Client: How does an antibody grip a mostly helical surface where acidic side chains sit among amides, a tyrosine, a valine and a lysine? That is the problem at this site on a bacterial DUF86 domain-containing protein.

The target is: MVDRNIILSKMAAVQKHVRRVKTKRDIQEHEFLQDLDRQESILFNLQMAIQNCIDLAAHVVSEKDLGLPGSTNEIFYLLEDQGYIHQDLTERMVKATGFRNLLVHEYGEIDLKVVFKVSHEDVEDLEEFARVLGDLFG

The starting Fv is: VH: QVQLVQSGAEVKKPGASVKVSCKASGYTFTDYRIHWVRQAPGQGLEWMGYIYSKDGYIKYNEKFKGKATMTSDTSASTAYMELSSLRSDDTAVYYCARNASGSQSLLYWGQGTTVTVSS VL: DIVMTQSPSTLSASVGDRVTITCKASQSVSNSLAWYQQKPGKAPKLLISDASTLQSGVPSRFSGSGSGTEFTLTISSLQPDDFATYFCQQHFKFPWTFGQGTKLEIK

Structure prediction before any mutation:
């Protein structure tokens, strides 16, 4: 049985971290590249928002017995196979997971221009994912 | 100008294998899945599966698992499908296709590759 | 697997006629349904996406309607160029499946 409290908690966490990114992203790129505190805030909140989406997805996959994923990405394909998310959203979450892996494994080598771009173009996908699962199971 | 160009027709004997190519142009190859669809002579269309070159994920229609092997070469913007242990009932036109932006409907199609299996 | 059943299998009509082709799904596919036109020796051509969205470059005489389990492709005034086979296809649940086709013949 999907635990509604876990769903709502993970949704709230995604929304909180995305809100923090949105608050901090309203700046010129050249100013972002020179603002260490803002860089660290956006990086932390992006990583946390993505991780909460992964945890939310993993909870649903486990409680619905959708299979044993061989990778983080497979969690989203299992949701797609059940019709819980559409193909486009799967593809955007695969992109987000790839970015999170860069943050975890290559922290000191991260291209901050890519971080700035992700914070402006892709962060809303995380909210959409949480909303879709919240509507289904919340 | 999205375009999918497939390799040419093949005539094969039973037991052989064939590899069909689908070269994509006019878009970022890793942004879209490539689907494979077959059509036996005088028959309807059958979805065979897809490959998503961004992460290498493949979904097969269970009917074709073990018969078809899908791969891609991202540097060449090309998807491949290999059919193994060919039988006469593998004779068909094989299409690659890509979905429309914002939809899962298949908007762009290759011209088709006819594979004929005869003794 | 979701079975897509088209009716009729063959349809004869005259230029100018209103033509209706029906596609029935064995279970709900919501609006995740496409219509294709195919002429001999050619790849399928997408006419309608997501049950009712007319693709760019497709004549306005083509329209799609329906949701759930029953869908309709309508050609409001048949033209000679519309002689072809038509397929519906669901993209709601894997494996994706096509209807068996409707061959439209001009009298």
């Amino acid at each position: 049985m999907v635990d509604r409290n876990i769903i709502l908690s993970k949704m709230a966490a995604v929304q909180k971290h995305v809100r923090r990114v949105k608050t901090k992203r309203d700046i010129q790129e050249h100013e972002f590249l020179q603002d260490l505190d803002r860089q660290e805030s956006i990086l932390f909140n992006l990583q946390m928002a993505i991780q909460n989406c992964i945890d939310l997805a993993a909870h649903v996959v486990s409680e619905k017995d959708l299979g044993l994923p061989g990778s983080t990405n497979e969690i989203f394909y299992l949701l797609e196979d059940q019709g819980y998310i559409h193909q486009d959203l799967t593809e955007r979450m695969v992109k987000a997971t790839g970015f999170r892996n860069l943050l975890v494994h290559e922290y000191g080598e991260i291209d901050l221009k890519v971080v700035f771009k992700v914070s402006h173009e892709d962060v809303e996908d995380l909210e959409e994912f949480a909303r879709v699962l919240g509507d289904l199971f919340g | 100008q999205v375009q999918l160009v497939q390799s040419g027709a093949e005539v094969k004997k039973p037991g052989a294998s064939v590899k069909v190519s689908c070269k994509a142009s006019g878009y970022t190859f890793t942004d879209y899945r490539i689907h494979w669809v077959r059509q036996a002579p005088g028959q309807g269309l059958e979805w065979m599966g897809y490959i998503y070159s961004k992460d290498g994920y493949i979904k097969y229609n269970e009917k074709f698992k073990g018969k078809a092997t899908m791969t891609s070469d991202t540097s060449a913007s090309t998807a491949y499908m290999e059919l193994s242990s060919l039988r006469s009932d593998d004779t068909a036109v094989y299409y690659c296709a890509r979905n429309a932006s914002g939809s899962q409907s298949l908007l762009y199609w290759g011209q088709g590759t006819t594979v004929t299996v005869s003794s | 697997d979701i079975v897509m059943t088209q009716s009729p299998s063959t349809l004869s009509a005259s230029v100018g006629d209103r033509v209706t082709i029906t596609c029935k799904a064995s279970q709900s596919v919501s609006n995740s349904l496409a219509w294709y036109q195919q002429k001999p020796g050619k790849a399928p051509k997408l006419l309608i996406s997501d049950a009712s969205t007319l693709q760019s470059g497709v004549p306005s005489r083509f329209s799609g309607s329906g949701s759930g389990t029953e869908f309709t492709l309508t050609i409001s005034s048949l033209q000679p160029d519309d002689f072809a086979t038509y397929f519906c296809q669901q993209h709601f649940k894997f494996p994706w499946t096509f209807g068996q086709g409707t061959k439209l013949e001009i009298k």

Consultant: It has to compensate the charges it buries while covering the nonpolar surface. Every structure and outcome here is a computed prediction, with no binding measurement behind it. Numbering is sequential along each chain. Antibody residues are marked heavy or light, and all others are the target's.

Client: Heavy Arg33 forms salt bridges with Glu80 and Glu91 and rests against Gln87. How does affinity change with heavy p.Arg33Tyr?

Consultant: Predicted affinity falls sharply against the reference, our best design so far. No reliable pose emerges, probably because neutral tyrosine cannot balance two carboxylates.

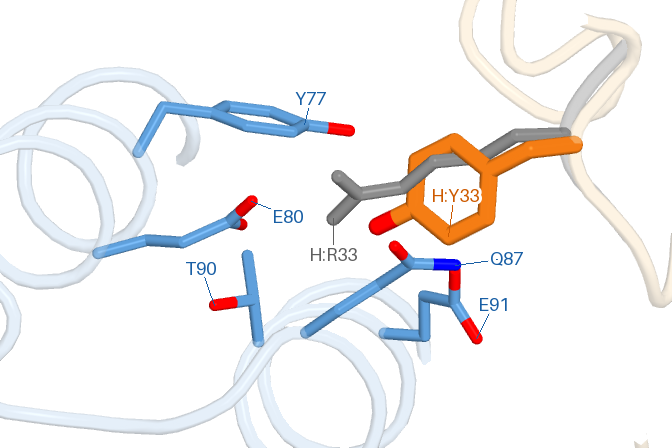
Heavy p.Arg33Tyr overlaid on the reference pose, with the old side chain gray, the new orange, and target residues including Glu80 and Glu91 blue. Throughout, dashed lines are the polar contacts of just the one model drawn; only those that persist from model to model count as bonds in the text.

Client: Heavy Tyr52 lies against Glu91. Would heavy p.Tyr52Arg be preferred?

Consultant: No, the reference is predicted to bind far better. The variant's placement is uncertain. A complementary charge apparently cannot replace the ring's packing.

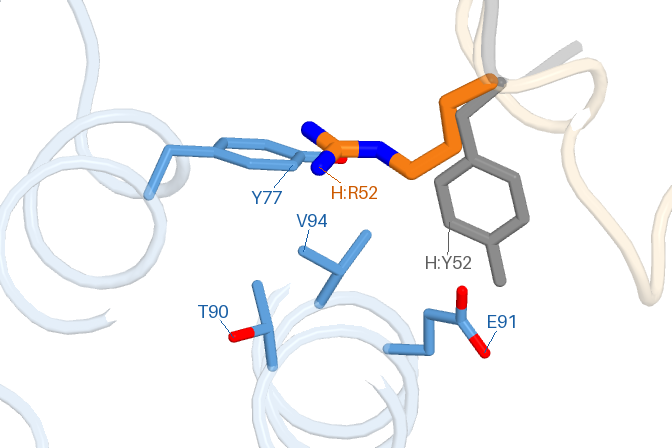
Heavy p.Tyr52Arg overlaid on the reference pose, near Tyr77 and Glu91.

Client: Does heavy p.Tyr52Gln improve complementarity at that Glu91 contact?

Consultant: No, modelled binding worsens greatly, leaving no dependable pose. Both flexible polar replacements lose, suggesting that the ring's shape matters.

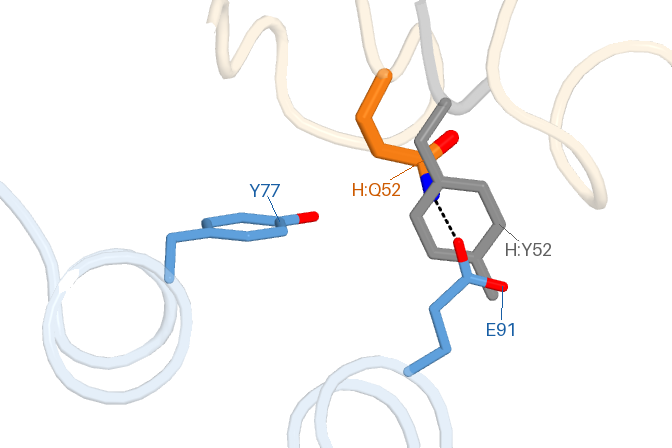
Heavy p.Tyr52Gln with Tyr77 and Glu91.

Client: Heavy Asp55 hydrogen-bonds to Asn73 and Tyr77, and nestles against Tyr77 and Val94. Does heavy p.Asp55Ser weaken the interaction?

Consultant: Yes, severely, in the prediction. The geometry is unresolved, but serine may be too short to keep those bonds.

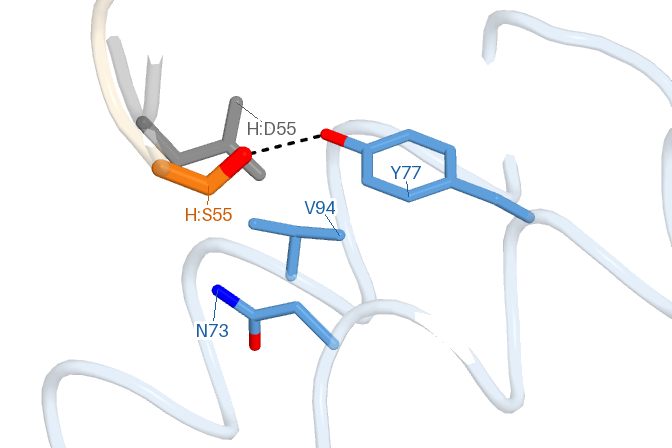
Heavy p.Asp55Ser with Asn73, Tyr77 and Val94.

Client: Is heavy p.Asp55Thr, facing those same three residues, harmful or helpful?

Consultant: Very harmful to predicted binding, with no settled pose. An extra methyl seemingly does not help a hydroxyl stand in for a carboxylate.

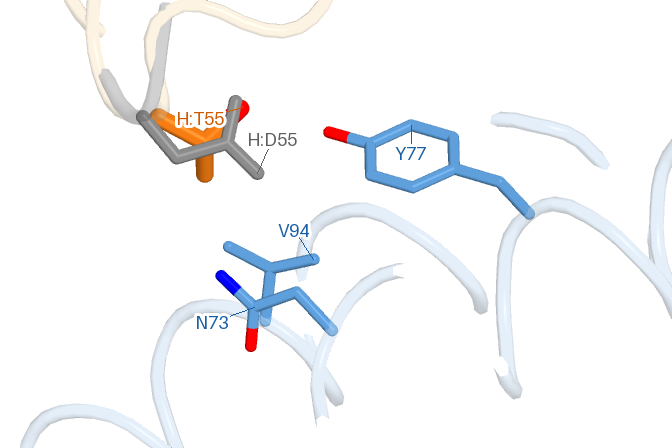
Heavy p.Asp55Thr overlaid on the reference pose, near Asn73, Tyr77 and Val94.

Client: And how does affinity respond when heavy p.Asp55Trp trades those aspartate contacts for bulk?

Consultant: Predicted affinity falls steeply, again without a credible pose. Small and large replacements all lose, so aspartate's particular charge and shape probably matter.

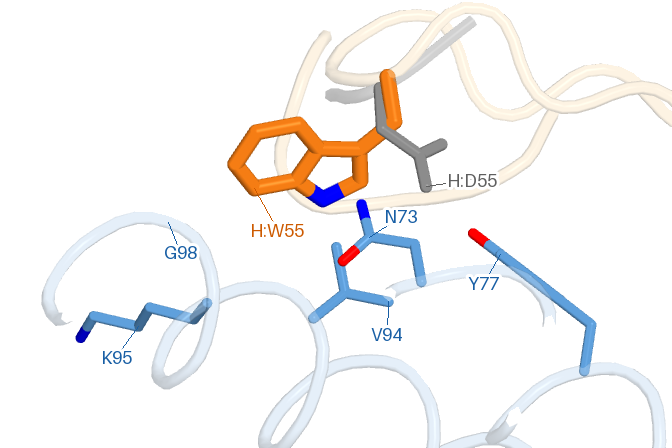
Heavy p.Asp55Trp overlaid on the reference pose, near Asn73, Tyr77, Val94 and Lys95.

Client: Heavy Gln104 leans on Gln87. Would heavy p.Gln104Ser be preferred?

Consultant: No; neither is predicted to bind better, so the reference stays. Serine only grazes Gln87, but new contacts may compensate: heavy Asn99 hydrogen-bonds to Gln87, light Lys93 meets Gln82, and light Phe94 bonds backbone to backbone with Asp81.

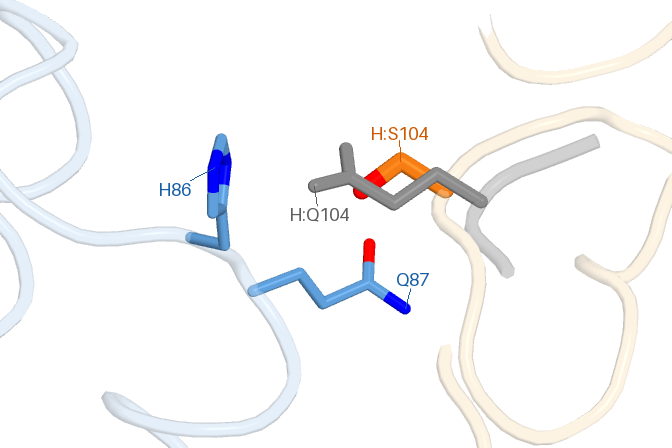
Heavy p.Gln104Ser with His86 and Gln87.

Client: Heavy Lys59 forms a salt bridge with Asp81. Does heavy p.Lys59Thr improve complementarity?

Consultant: No, computed binding becomes much worse, and no trustworthy pose remains. Threonine lacks the charge and reach for that bridge, which likely explains it.

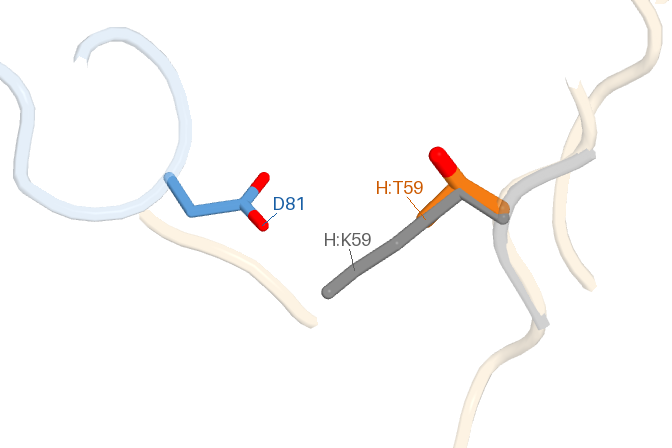
Heavy p.Lys59Thr overlaid on the reference pose, near Asp81.

Client: Heavy Lys54 just brushes Val94. Does heavy p.Lys54Tyr weaken the interaction?

Consultant: No, the predicted interaction tightens, and this becomes the reference. Tyrosine packs against Val94 and Lys95, while heavy Asp31 gains a salt bridge with Lys95. Covering nonpolar surface and removing a positive charge near Lys95 may both help.

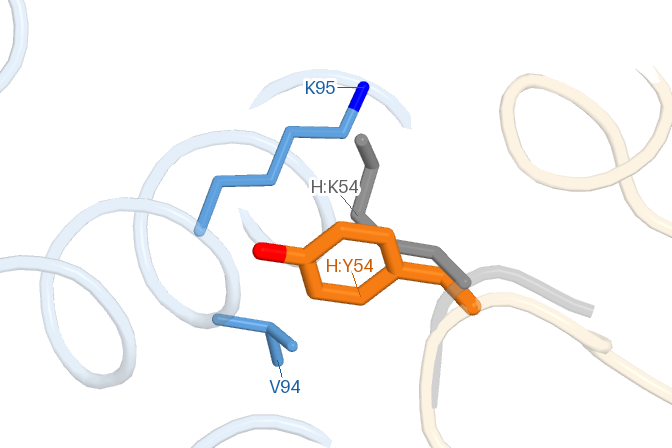
Heavy p.Lys54Tyr with Val94 and Lys95.

Client: Heavy Tyr57 now contacts Glu74 and Tyr77. Is heavy p.Tyr57Leu harmful or helpful?

Consultant: Harmful to modelled binding. Leucine keeps only the Tyr77 contact. The heavy Asp31 bridge disappears, and heavy Asp55 releases Asn73 and Val94. Light-chain gains at Asp81 and Gln82 apparently cannot make up for the ring's broader coverage.

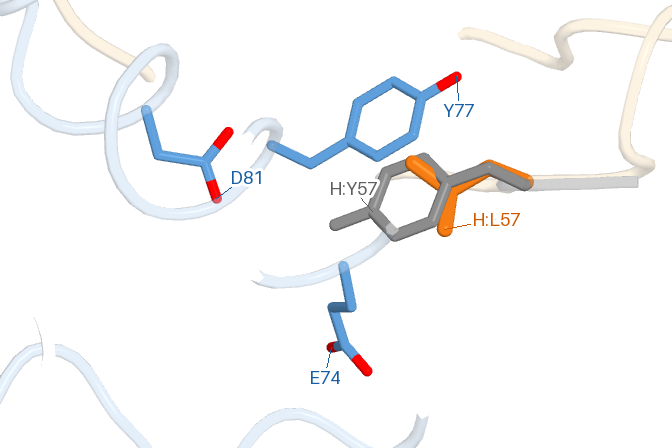
Heavy p.Tyr57Leu with Glu74, Tyr77 and Asp81.

Client: Heavy Tyr54 covers Val94 and Lys95. What does heavy p.Tyr54Leu do to affinity?

Consultant: Predicted affinity holds steady, and tyrosine stays. Leucine retains the Lys95 contact, suggesting that an uncharged packing group suffices without being aromatic.

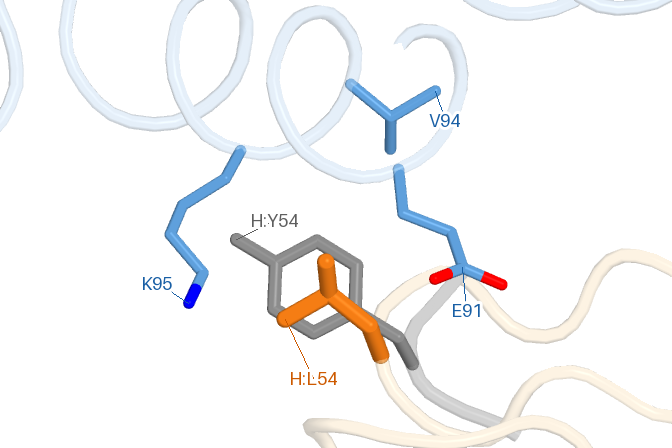
Heavy p.Tyr54Leu with Glu91, Val94 and Lys95.

Client: Light His91 has no consistent contact with the target. Would light p.His91Val be preferred?

Consultant: Yes, it is predicted to bind better and becomes the reference. Valine has no consistent contact either. Heavy Ser103 and heavy Gln104 gain hydrogen bonds with Gln87, while heavy Asp31 loses its bridge and heavy Asp55 releases Asn73 and Val94. The neighboring heavy loop may shift, but these mixed changes do not settle the cause.

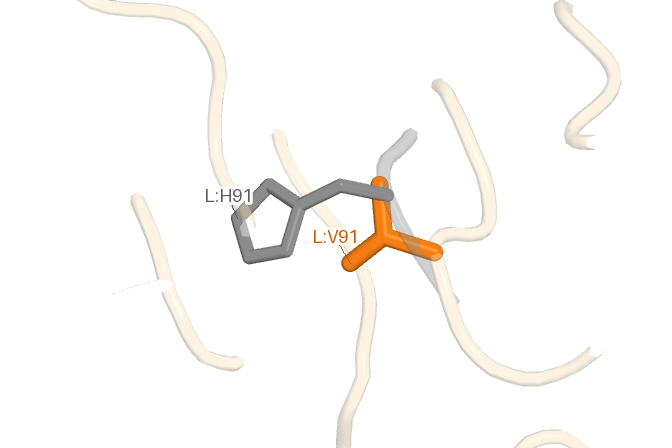
Light p.His91Val, with no target residue close enough to draw.

Client: Heavy Tyr57 still spans Glu74 and Tyr77. Does heavy p.Tyr57Ser improve complementarity?

Consultant: No, predicted binding worsens. Serine touches and hydrogen-bonds to Tyr77, and the heavy Asp31 bridge returns, but the Glu74 contact goes, as do several with Asp81. Like leucine, serine probably covers too little.

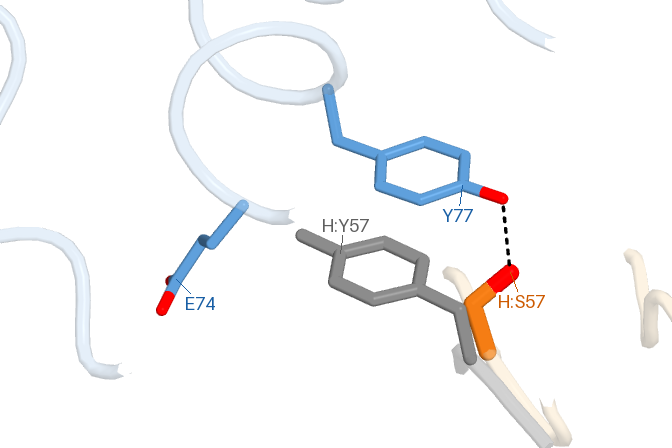
Heavy p.Tyr57Ser with Glu74 and Tyr77.

Client: Heavy Gln104 now touches His86 and Gln87 and hydrogen-bonds to the latter's backbone. Does heavy p.Gln104Asn weaken the interaction?

Consultant: No, the modelled interaction is essentially unaffected, and glutamine stays. The shorter amide loses His86 but keeps the backbone bond, which may be enough. Heavy Asp31 and heavy Arg33 also gain contacts.

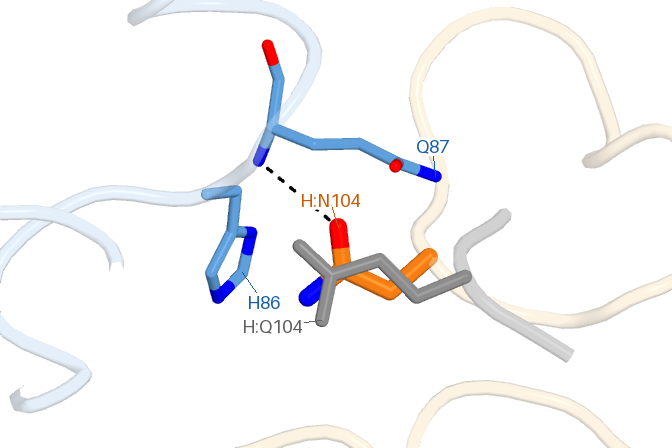
Heavy p.Gln104Asn with His86 and Gln87.

Client: At those same His86 and Gln87 contacts, is heavy p.Gln104His harmful or helpful?

Consultant: Neither; the prediction is roughly neutral, so the reference stands. Histidine hydrogen-bonds to Glu80 and Gln87, seemingly an even exchange of polar contacts.

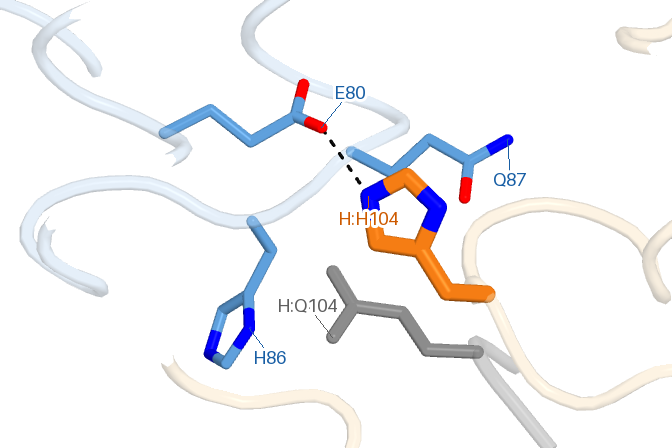
Heavy p.Gln104His with Glu80, His86 and Gln87.

Client: With that glutamine now bonded to Gln87, how does heavy p.Gln104Ser affect affinity?

Consultant: Predicted affinity falls. Serine scarcely reaches Gln87 and heavy Ser103 loses its bond there, although light Phe92 picks up His86. Unlike in the earlier trial, this loop has hydrogen bonds to lose, which may explain the difference.

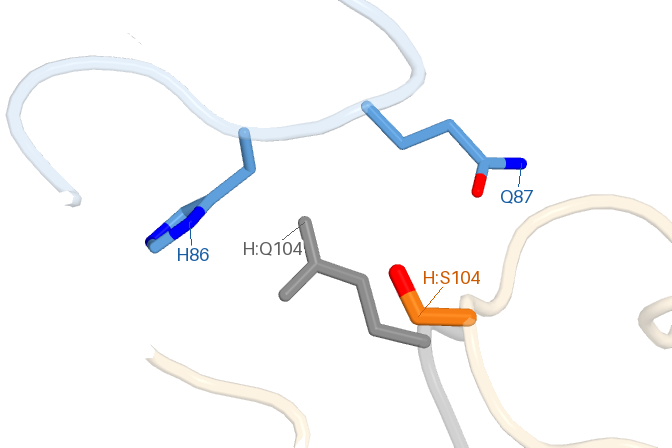
Heavy p.Gln104Ser with His86 and Gln87.

Client: Light Phe94 sits against Glu80 and Asp81, bonding backbone to backbone with Asp81. Would light p.Phe94Met be preferred?

Consultant: Yes, it is expected to bind better and is carried forward. Methionine keeps the packing and bond at Asp81 but leaves Glu80. Heavy Asp55 regains Val94, while heavy Lys59 loses its packing against Asp81. A flexible side chain may fit more easily, though the contacts give no clear explanation.

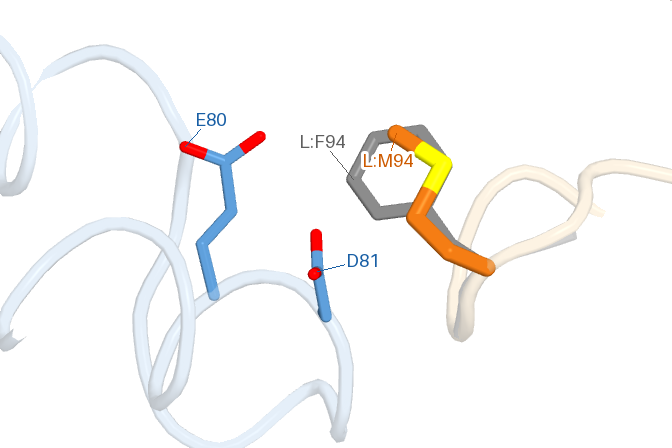
Light p.Phe94Met with Glu80 and Asp81.

Client: Which design ranks highest overall?

Consultant: The one with the mutations heavy p.Lys54Tyr + light p.His91Val + light p.Phe94Met. It is predicted to bind far better than the start, with a confidently modelled interface.

Its sequence is: VH: QVQLVQSGAEVKKPGASVKVSCKASGYTFTDYRIHWVRQAPGQGLEWMGYIYSYDGYIKYNEKFKGKATMTSDTSASTAYMELSSLRSDDTAVYYCARNASGSQSLLYWGQGTTVTVSS VL: DIVMTQSPSTLSASVGDRVTITCKASQSVSNSLAWYQQKPGKAPKLLISDASTLQSGVPSRFSGSGSGTEFTLTISSLQPDDFATYFCQQVFKMPWTFGQGTKLEIK

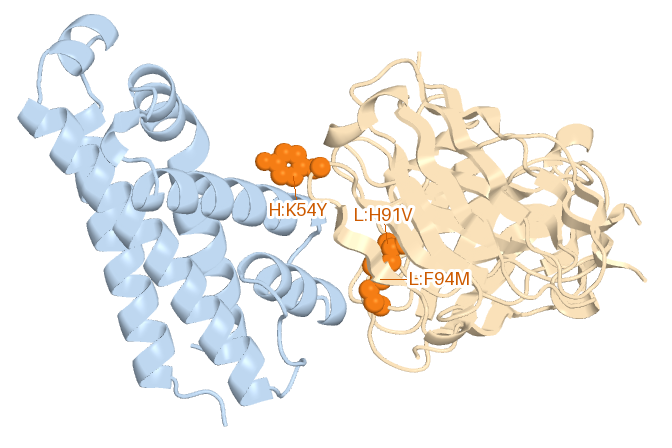
The final complex, with the target pale blue, the binder pale orange and side chains differing from the start as orange spheres.

Client: What does this target want from a binder?

Consultant: The predictions favor long, positive side chains facing its acids: heavy Arg33 for Glu80 and Glu91, and heavy Lys59 for Asp81. They favor rings at heavy Tyr52, against Glu91, and heavy Tyr57, across Glu74 and Tyr77, with heavy Asp55 hydrogen-bonding to Tyr77. Every replacement tried at these positions lowers predicted affinity.

Around that core, they prefer tyrosine or leucine at heavy 54 beside Lys95, valine over histidine at light 91, and methionine over phenylalanine at light 94. Glutamine, asparagine or histidine at heavy 104 can each bond to Gln87. They argue against lysine at heavy 54, serine at heavy 104 once that loop bonds to Gln87, and trading heavy Tyr52 for arginine merely because an acid lies nearby.